The binder, a nanobody, covered a patch on a eukaryotic HIT domain-containing protein where hydrophobic side chains from helices and strands are bordered by polar and charged loops.

Target sequence: MENLSLCRRFDKILSKEINATIVYEDDKALAFRDIEPQAPVHVILIPKQRDGLTRLANAEKRHRDILGHLLYVAKKIGEQEKLQEGYRVVINDGPKGCQSTYHLHLHIMGGRQMKWPPG

Starting nanobody: QVQLQESGGGLVQPGGSLRLSCAASGSISDFLFVGWYRQAPGKQREPVAISLVGGSTLYAEPVKGRFTISRDNAQNKVYLQMNSLKPEDTAVYYCWLLEDLGSPESWGQGTQVTVSS

Predicted complex (target, then binder):
Amino acid sequence: MENLSLCRRFDKILSKEINATIVYEDDKALAFRDIEPQAPVHVILIPKQRDGLTRLANAEKRHRDILGHLLYVAKKIGEQEKLQEGYRVVINDGPKGCQSTYHLHLHIMGGRQMKWPPG
Amino acid sequence: QVQLQESGGGLVQPGGSLRLSCAASGSISDFLFVGWYRQAPGKQREPVAISLVGGSTLYAEPVKGRFTISRDNAQNKVYLQMNSLKPEDTAVYYCWLLEDLGSPESWGQGTQVTVSS
Repeated sequence: MENLSLCRRFDKILSKEINATIVYEDDKALAFRDIEPQAPVHVILIPKQRDGLTRLANAEKRHRDILGHLLYVAKKIGEQEKLQEGYRVVINDGPKGCQSTYHLHLHIMGGRQMKWPPG
Repeated sequence: QVQLQESGGGLVQPGGSLRLSCAASGSISDFLFVGWYRQAPGKQREPVAISLVGGSTLYAEPVKGRFTISRDNAQNKVYLQMNSLKPEDTAVYYCWLLEDLGSPESWGQGTQVTVSS
């Protein structure tokens, strides 16, 4: 599984920065803390394979399993981070959604009262 | 398949500044990570600055506060602004991209930076 080998390569090369920030990993997904957090808990969750998922708007029927998995992992991260009183999951899509990197990623943010409206 | 070409290296005195540029042959907005590595004589190649998905940046401890990575997704360029340069910053600097965790890394050919009085 080259994804796990690549992550361990990151551990060796970037270990002080990247290794300290990884909070979840499985065969399909990786999550790490944002180093410029916008909430007391701010985790970035990505699929390990981009598979054409540059943005949510490009998802196809075949991506349902990975998208469902990512949302399930977001729930597990909420539990691990002790966010029992709630959190927000955000996907920025496109320029008006403030997406800057076109590799699908979810923000999990919590540890404070989230604001309403969201944007 | 994305090709990378660095420029902007050279000889500079201590305390000086340089701006490195990396031109990519394709879109860089799709890449999970983009960044810069360096290799000093007799040392292993090491990360300097990495732009993460989500917009966060990572810097190696010796360069924090002095170096700034940025990207221009419209022009497919990555920059490294290097201020307050020191002799220990002397190295070949490489542009680096990673599409996803299952893909091979992409490297430029490198550009020499020499900080010397």

Numbering is sequential along each chain and follows no antibody scheme. The structures and the effect of every mutation were computed, not measured.

At the start, CDR1 lay against target F10, I46 and H103, CDR2 covered target I18, F32 and I35, and CDR3 ran along the target's K48 to R50 loop. Each design was built on the best one so far, which I'll call the working design.

The Y59H variant's predicted affinity for the target was maintained. This CDR2 position only grazed target E17 with either ring, so it probably had little to gain or lose. Binder D30 lost its packing and salt bridge with target R50 at no evident cost. The mutation was not kept.

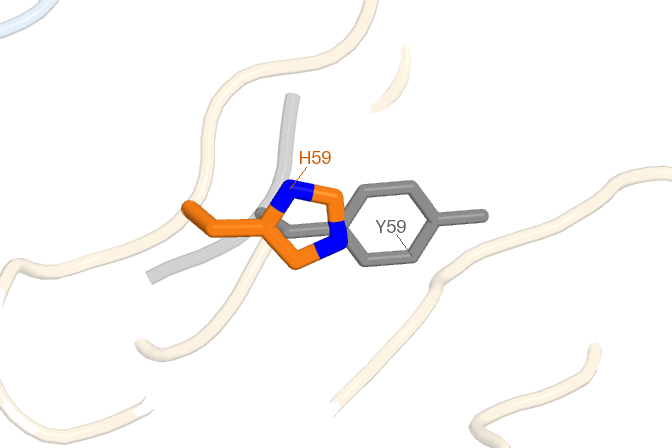
Y59H, with the old side chain gray and the new one orange; target residues, blue in close-ups, are here too distant to be drawn. In every panel, a dashed line is a polar contact in that particular model; some don't hold up in repeat predictions, and the text doesn't count them.

With S103Y in the binder, affinity was expected to fall. The CDR3 serine had only brushed target R9, yet the tyrosine variant could not be placed reliably on the target. The ring may have crowded the loop, though the contacts don't establish that.

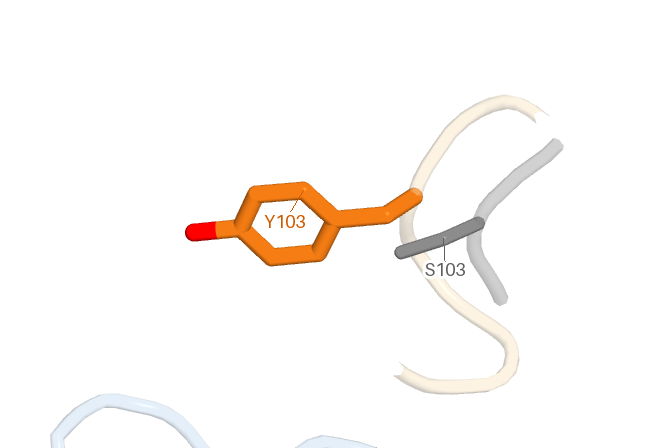
S103Y, with no target residue near enough to draw.

The model said W96I weakened the interface. W96, at the base of CDR3, had no consistent target contact, but replacing it left the binding mode uncertain. My guess is that the large ring supported the surrounding loops in a way isoleucine could not.

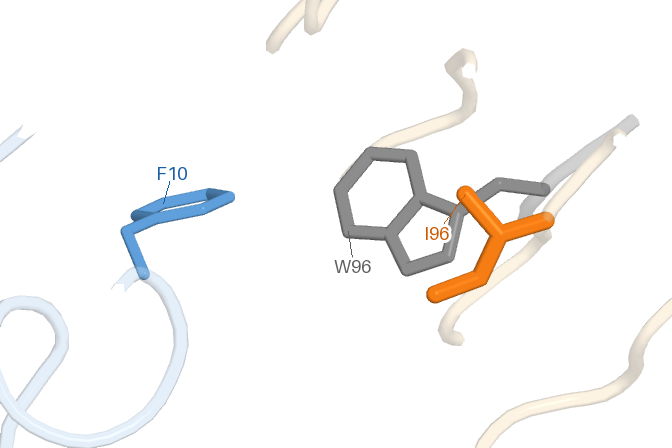
W96I beside target F10.

Predicted affinity was maintained for the CDR2 combination S56Y, T57S and L58I. Y56 traded serine's hydrogen bond to target D34 for one to T21, and lay against target T21 and I35. Position 57 stayed peripheral, while I58 kept target I18, left I35 and reached L14 and E17. Binder P47, I50 and L98 gained contacts, but L101 lost target F10. The changes apparently balanced, and none was carried forward.

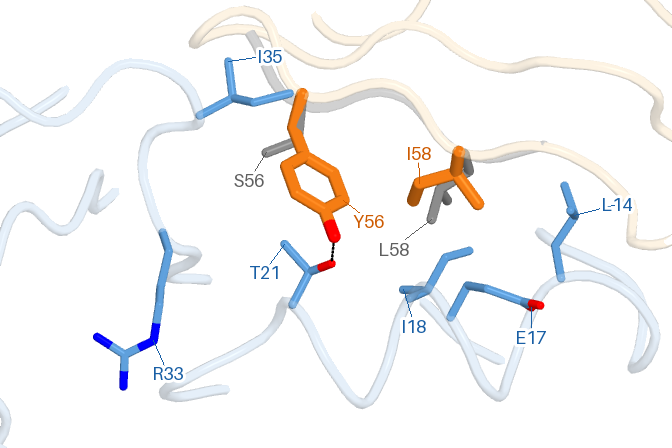
S56Y and L58I near target L14, E17, I18, T21 and I35, with the old binder overlaid on the new pose.

A binder carrying D30W, L101Y and S103I was predicted to lose affinity, and had no dependable placement. D30 in CDR1 had formed a salt bridge with target R50, while in CDR3, L101 had rested against target F10 and K48 and S103 had skimmed R9. All three side chains grew, so crowding is plausible, but I can't blame any one of them.

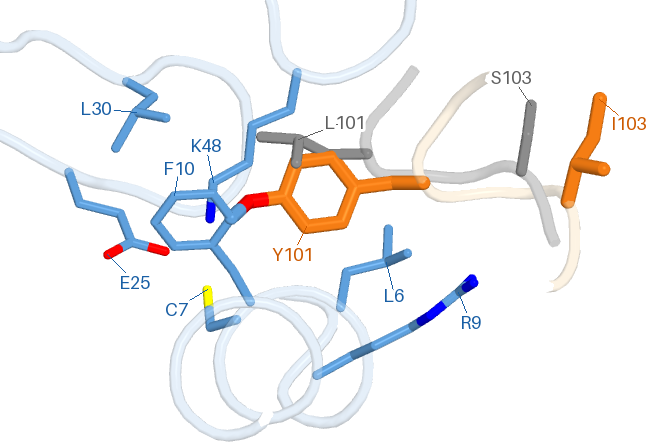
L101Y and S103I with target L6, R9, F10 and K48.

According to the model, S29H with D100W weakened the interface, leaving its geometry unresolved. S29 in CDR1 had shared a backbone hydrogen bond with target Y102. D100 in CDR3 had fitted against target Q49 and R50 and hydrogen-bonded to the R50 backbone, a job tryptophan seems poorly shaped for. Either mutation could have been responsible.

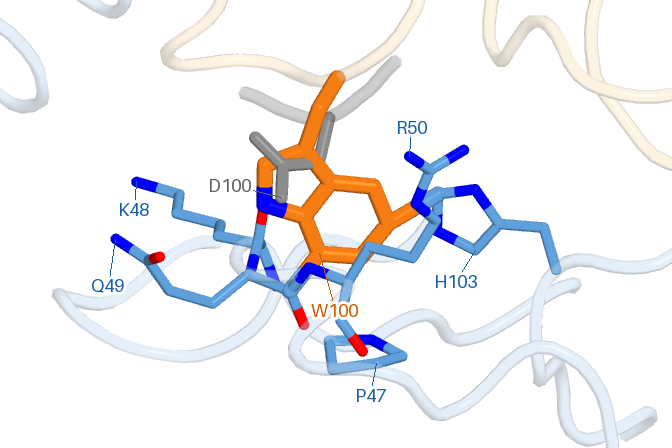
D100W with target P47 through R50 and H103.

The L52I and L101P variant's predicted affinity decreased, and no clear binding mode emerged. L52 in CDR2 had contacted target F32, and isoleucine branches differently. L101 had paired its backbone with that of target K48. Proline lacks an amide hydrogen and restricts loop shape, which makes it a reasonable suspect, though it was not tested alone.

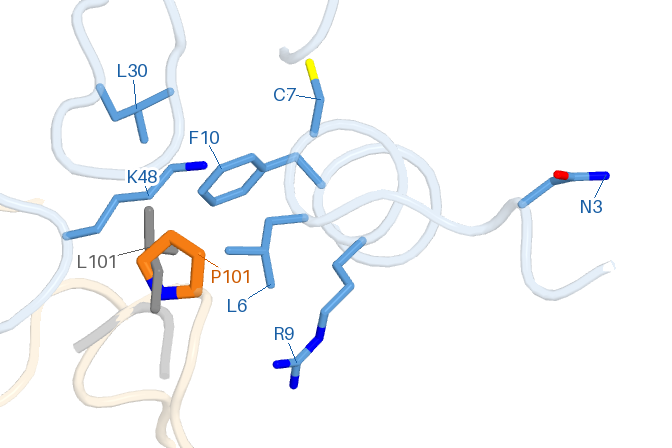
L101P with target L6, F10, L30 and K48.

Given S29Y, L32N and E99Y together, the binder was expected to bind more weakly. Its position on the target became uncertain. L32 in CDR1 had nestled against target I46 and H103, where a polar asparagine would plausibly fit badly. However, S29's backbone bond to target Y102 and E99's salt bridge to target R50 were also at stake.

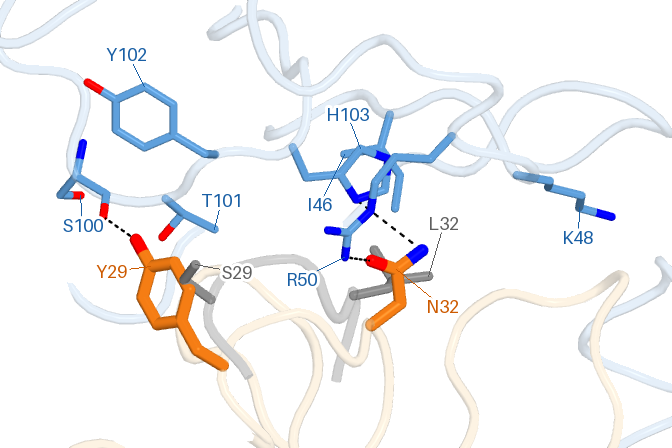
L32N and S29Y with target I46, T101, Y102 and H103.

The model said E99Y alone left the interface about as strong as before. This CDR3 residue gave up its salt bridge to target R50 but still lay against the arginine and hydrogen-bonded to it through its own backbone. Binder D30 lost its bridge to that arginine too, so these charge pairs looked dispensable. That shifts suspicion for the previous result toward S29Y or L32N. The starting sequence remained the working design.

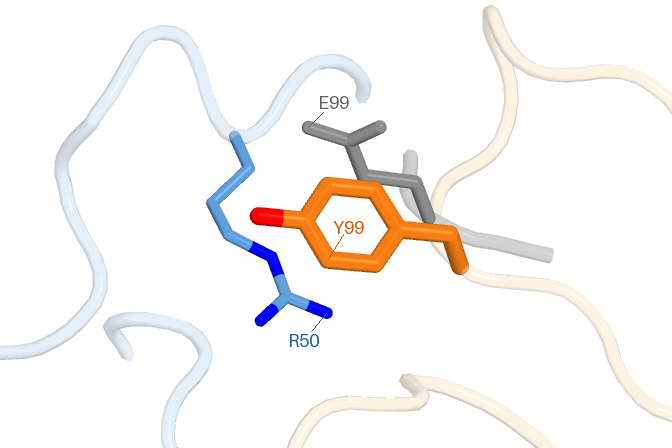
E99Y beside target R50.

Computed affinity decreased for the F31L, F33Y and L58K variant, which could not be positioned with confidence. In CDR1, F31 had been marginal and F33 had met target F10. In CDR2, L58 had covered target I18 and I35. Adding a hydroxyl and a charge at hydrophobic contacts may have been costly, but the effects can't be separated.

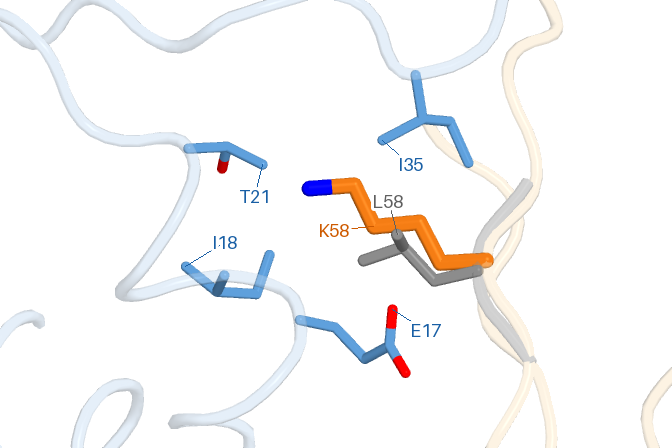
L58K, overlaid on the earlier design's pose, with target E17, I18, T21 and I35.

With G102E in the binder, affinity was predicted to rise. The CDR3 glycine had hardly reached target L6 and K48, whereas glutamate settled against target K48 and Q49. The added contact probably helped, and an acid suits the neighborhood of a lysine, although no salt bridge appeared there. Binder D30 again lost its bridge to target R50. This became the working design.

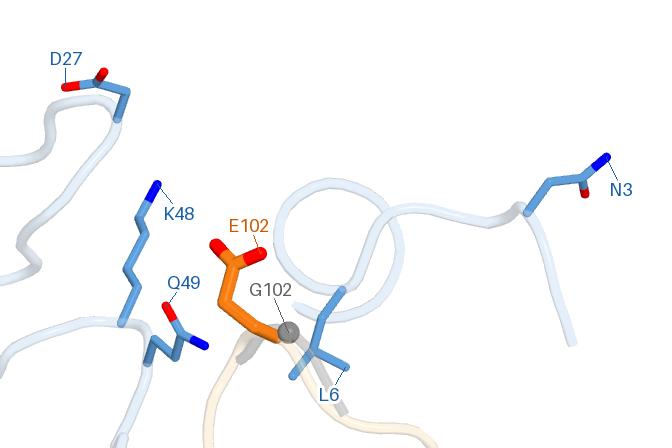
G102E with target N3, L6, D27, K48 and Q49.

In the model, E105Q left interface strength essentially unchanged. This CDR3 position exchanged its salt bridge with target R9 for packing against target I13. Binder Y37 gained a hydrogen bond to that isoleucine's backbone, while F33 lost target F10 and L101 lost target L6. It looked like an even trade and was not kept.

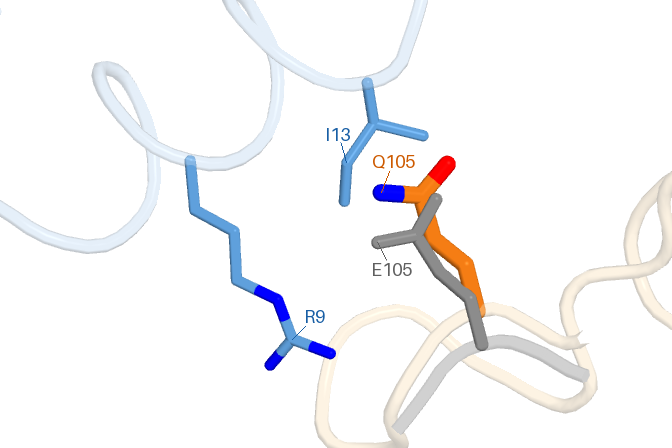
E105Q with target R9 and I13.

The T57L variant's predicted affinity was maintained. Threonine had just grazed target I35, and leucine did little more with target I35 and E36, so the extra hydrophobic surface seemingly found nothing to cover. The working design kept T57.

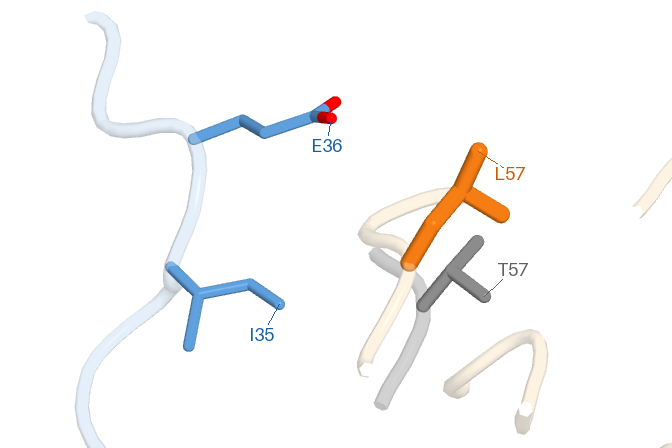
T57L with target I35 and E36.

A binder carrying S56R was expected to lose a great deal of affinity. Serine had hydrogen-bonded to target D34 and touched I35, whereas the arginine variant had no trustworthy placement. Size alone is an unlikely cause, since tyrosine had been tolerated here in combination. A positive charge near target R33 and the hydrophobic I35 is a more plausible one.

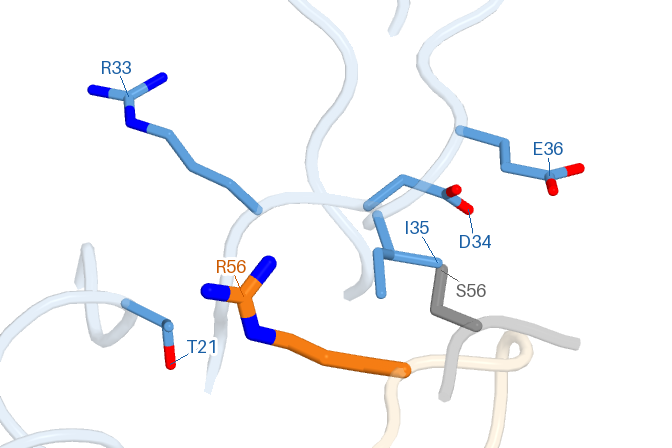
S56R with target T21 and R33 through E36.

The model said D100Y severely weakened the interface, and the binding mode became unclear. The mutation removed the short carboxylate that had hydrogen-bonded to the backbone of target R50. Together with the earlier design containing D100W, this suggests that the target loop accommodated a compact hydrogen-bond acceptor much better than an aromatic ring.

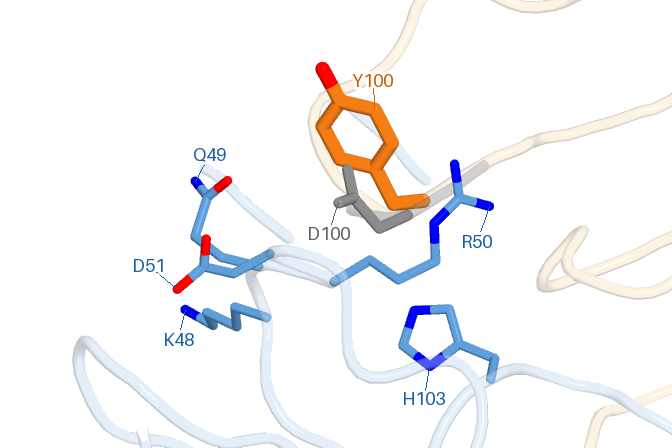
D100Y with target K48 through D51 and H103.

Predicted affinity increased for the G54W and S56W variant. In CDR2, G54 had scarcely touched the target, but W54 reached target F32, I44, I46, T101 and H105, a largely hydrophobic surface well suited to a broad ring. W56 gave up the bond to target D34, lay against target T21, R33 and I35, and hydrogen-bonded to the R33 backbone.

The binder also shifted, with its D30 replacing S29 as the partner of target Y102 and its L52 replacing V53 against target F32. Greater hydrophobic burial probably explains the gain, though neither tryptophan was tested alone. Both entered the working design.

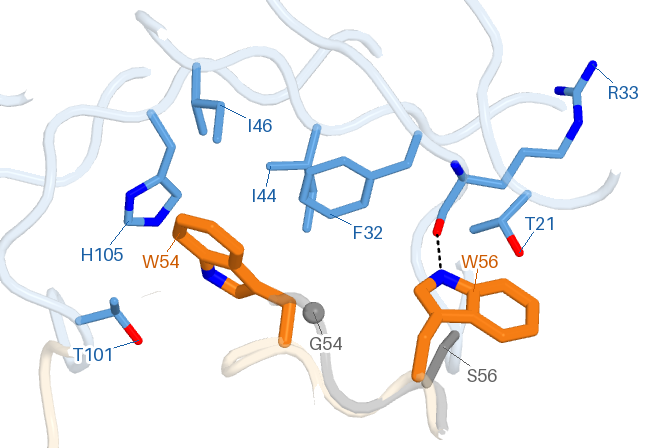
G54W and S56W with target T21, F32, R33, I44, I46, T101 and H105, with the old binder overlaid on the new pose.

With V34A, L58F and E105D added, affinity was expected to rise. F58 retained leucine's contacts with target E17 and I18 and extended to T21. E105 by now only skimmed target R9, and the shorter D105 formed a salt bridge with it. Position 34 in CDR1 had no consistent target contact before or after, so any effect was presumably indirect. Binder D30 lost target Y102, and F33 lost target L6. The credit can't be divided, and all three mutations were carried forward.

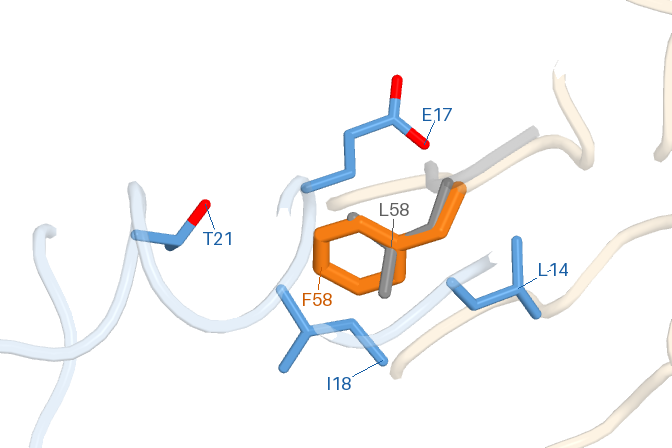
L58F with target L14, E17, I18 and T21.

According to the model, F33W with L101Q greatly weakened the interface. W33 contacted target L6 instead of F10. Q101 kept leucine's contacts with target L6 and K48 and added a bond from its backbone to target R9. Farther away, W56 lost target I35 and its bond to the R33 backbone, and Y59 lost its bond to target E17, although W56 and F58 gained helix contacts. A larger ring or a polar residue in a hydrophobic spot may have unsettled the fit. Neither mutation was kept.

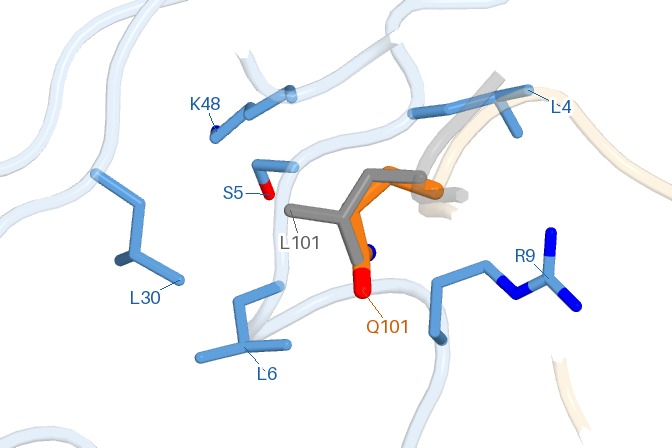
L101Q with target L6, R9, L30 and K48.

The best design overall carried V34A, G54W, S56W, L58F, G102E and E105D. It was predicted to bind far better than the start, with a confidently modelled interface.

Final sequence: QVQLQESGGGLVQPGGSLRLSCAASGSISDFLFAGWYRQAPGKQREPVAISLVWGWTFYAEPVKGRFTISRDNAQNKVYLQMNSLKPEDTAVYYCWLLEDLESPDSWGQGTQVTVSS

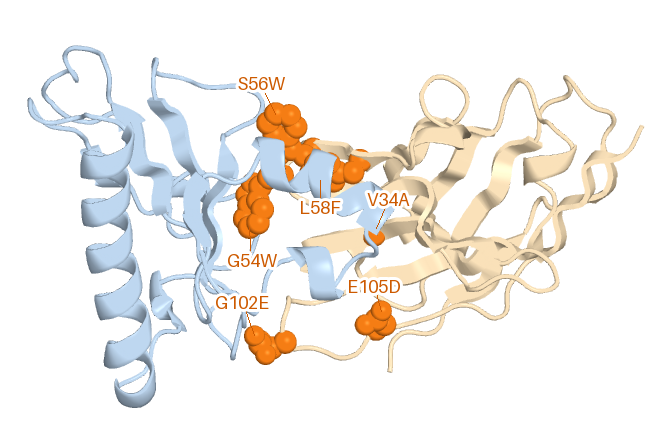
The final complex, with the target pale blue, the binder pale orange and the side chains that differ from the start as orange spheres.

For this target, the predictions favor an aromatic CDR2, with W54 over target F32, I44 and I46, W56 against target T21, R33 and I35, and F58 along target E17 and I18. Around that, they favor keeping binder L32, F33, L52 and W96 as hydrophobic support. In CDR3, they favor a small acceptor at 100 for the target R50 backbone, leucine at 101 with its backbone paired to target K48, and glutamate at 102 beside target Q49. Aspartate at 105 suited target R9, though individual salt bridges often looked replaceable, and substitutions at binder 57, 59 and 99 made little difference.

The clearest things to avoid in the binder are arginine at 56 and an aromatic ring at 100, followed by isoleucine at 96 and tyrosine at 103. Replacing L32, F33 or L101, or putting lysine at 58, was also disfavored, but that evidence came only from combined mutations.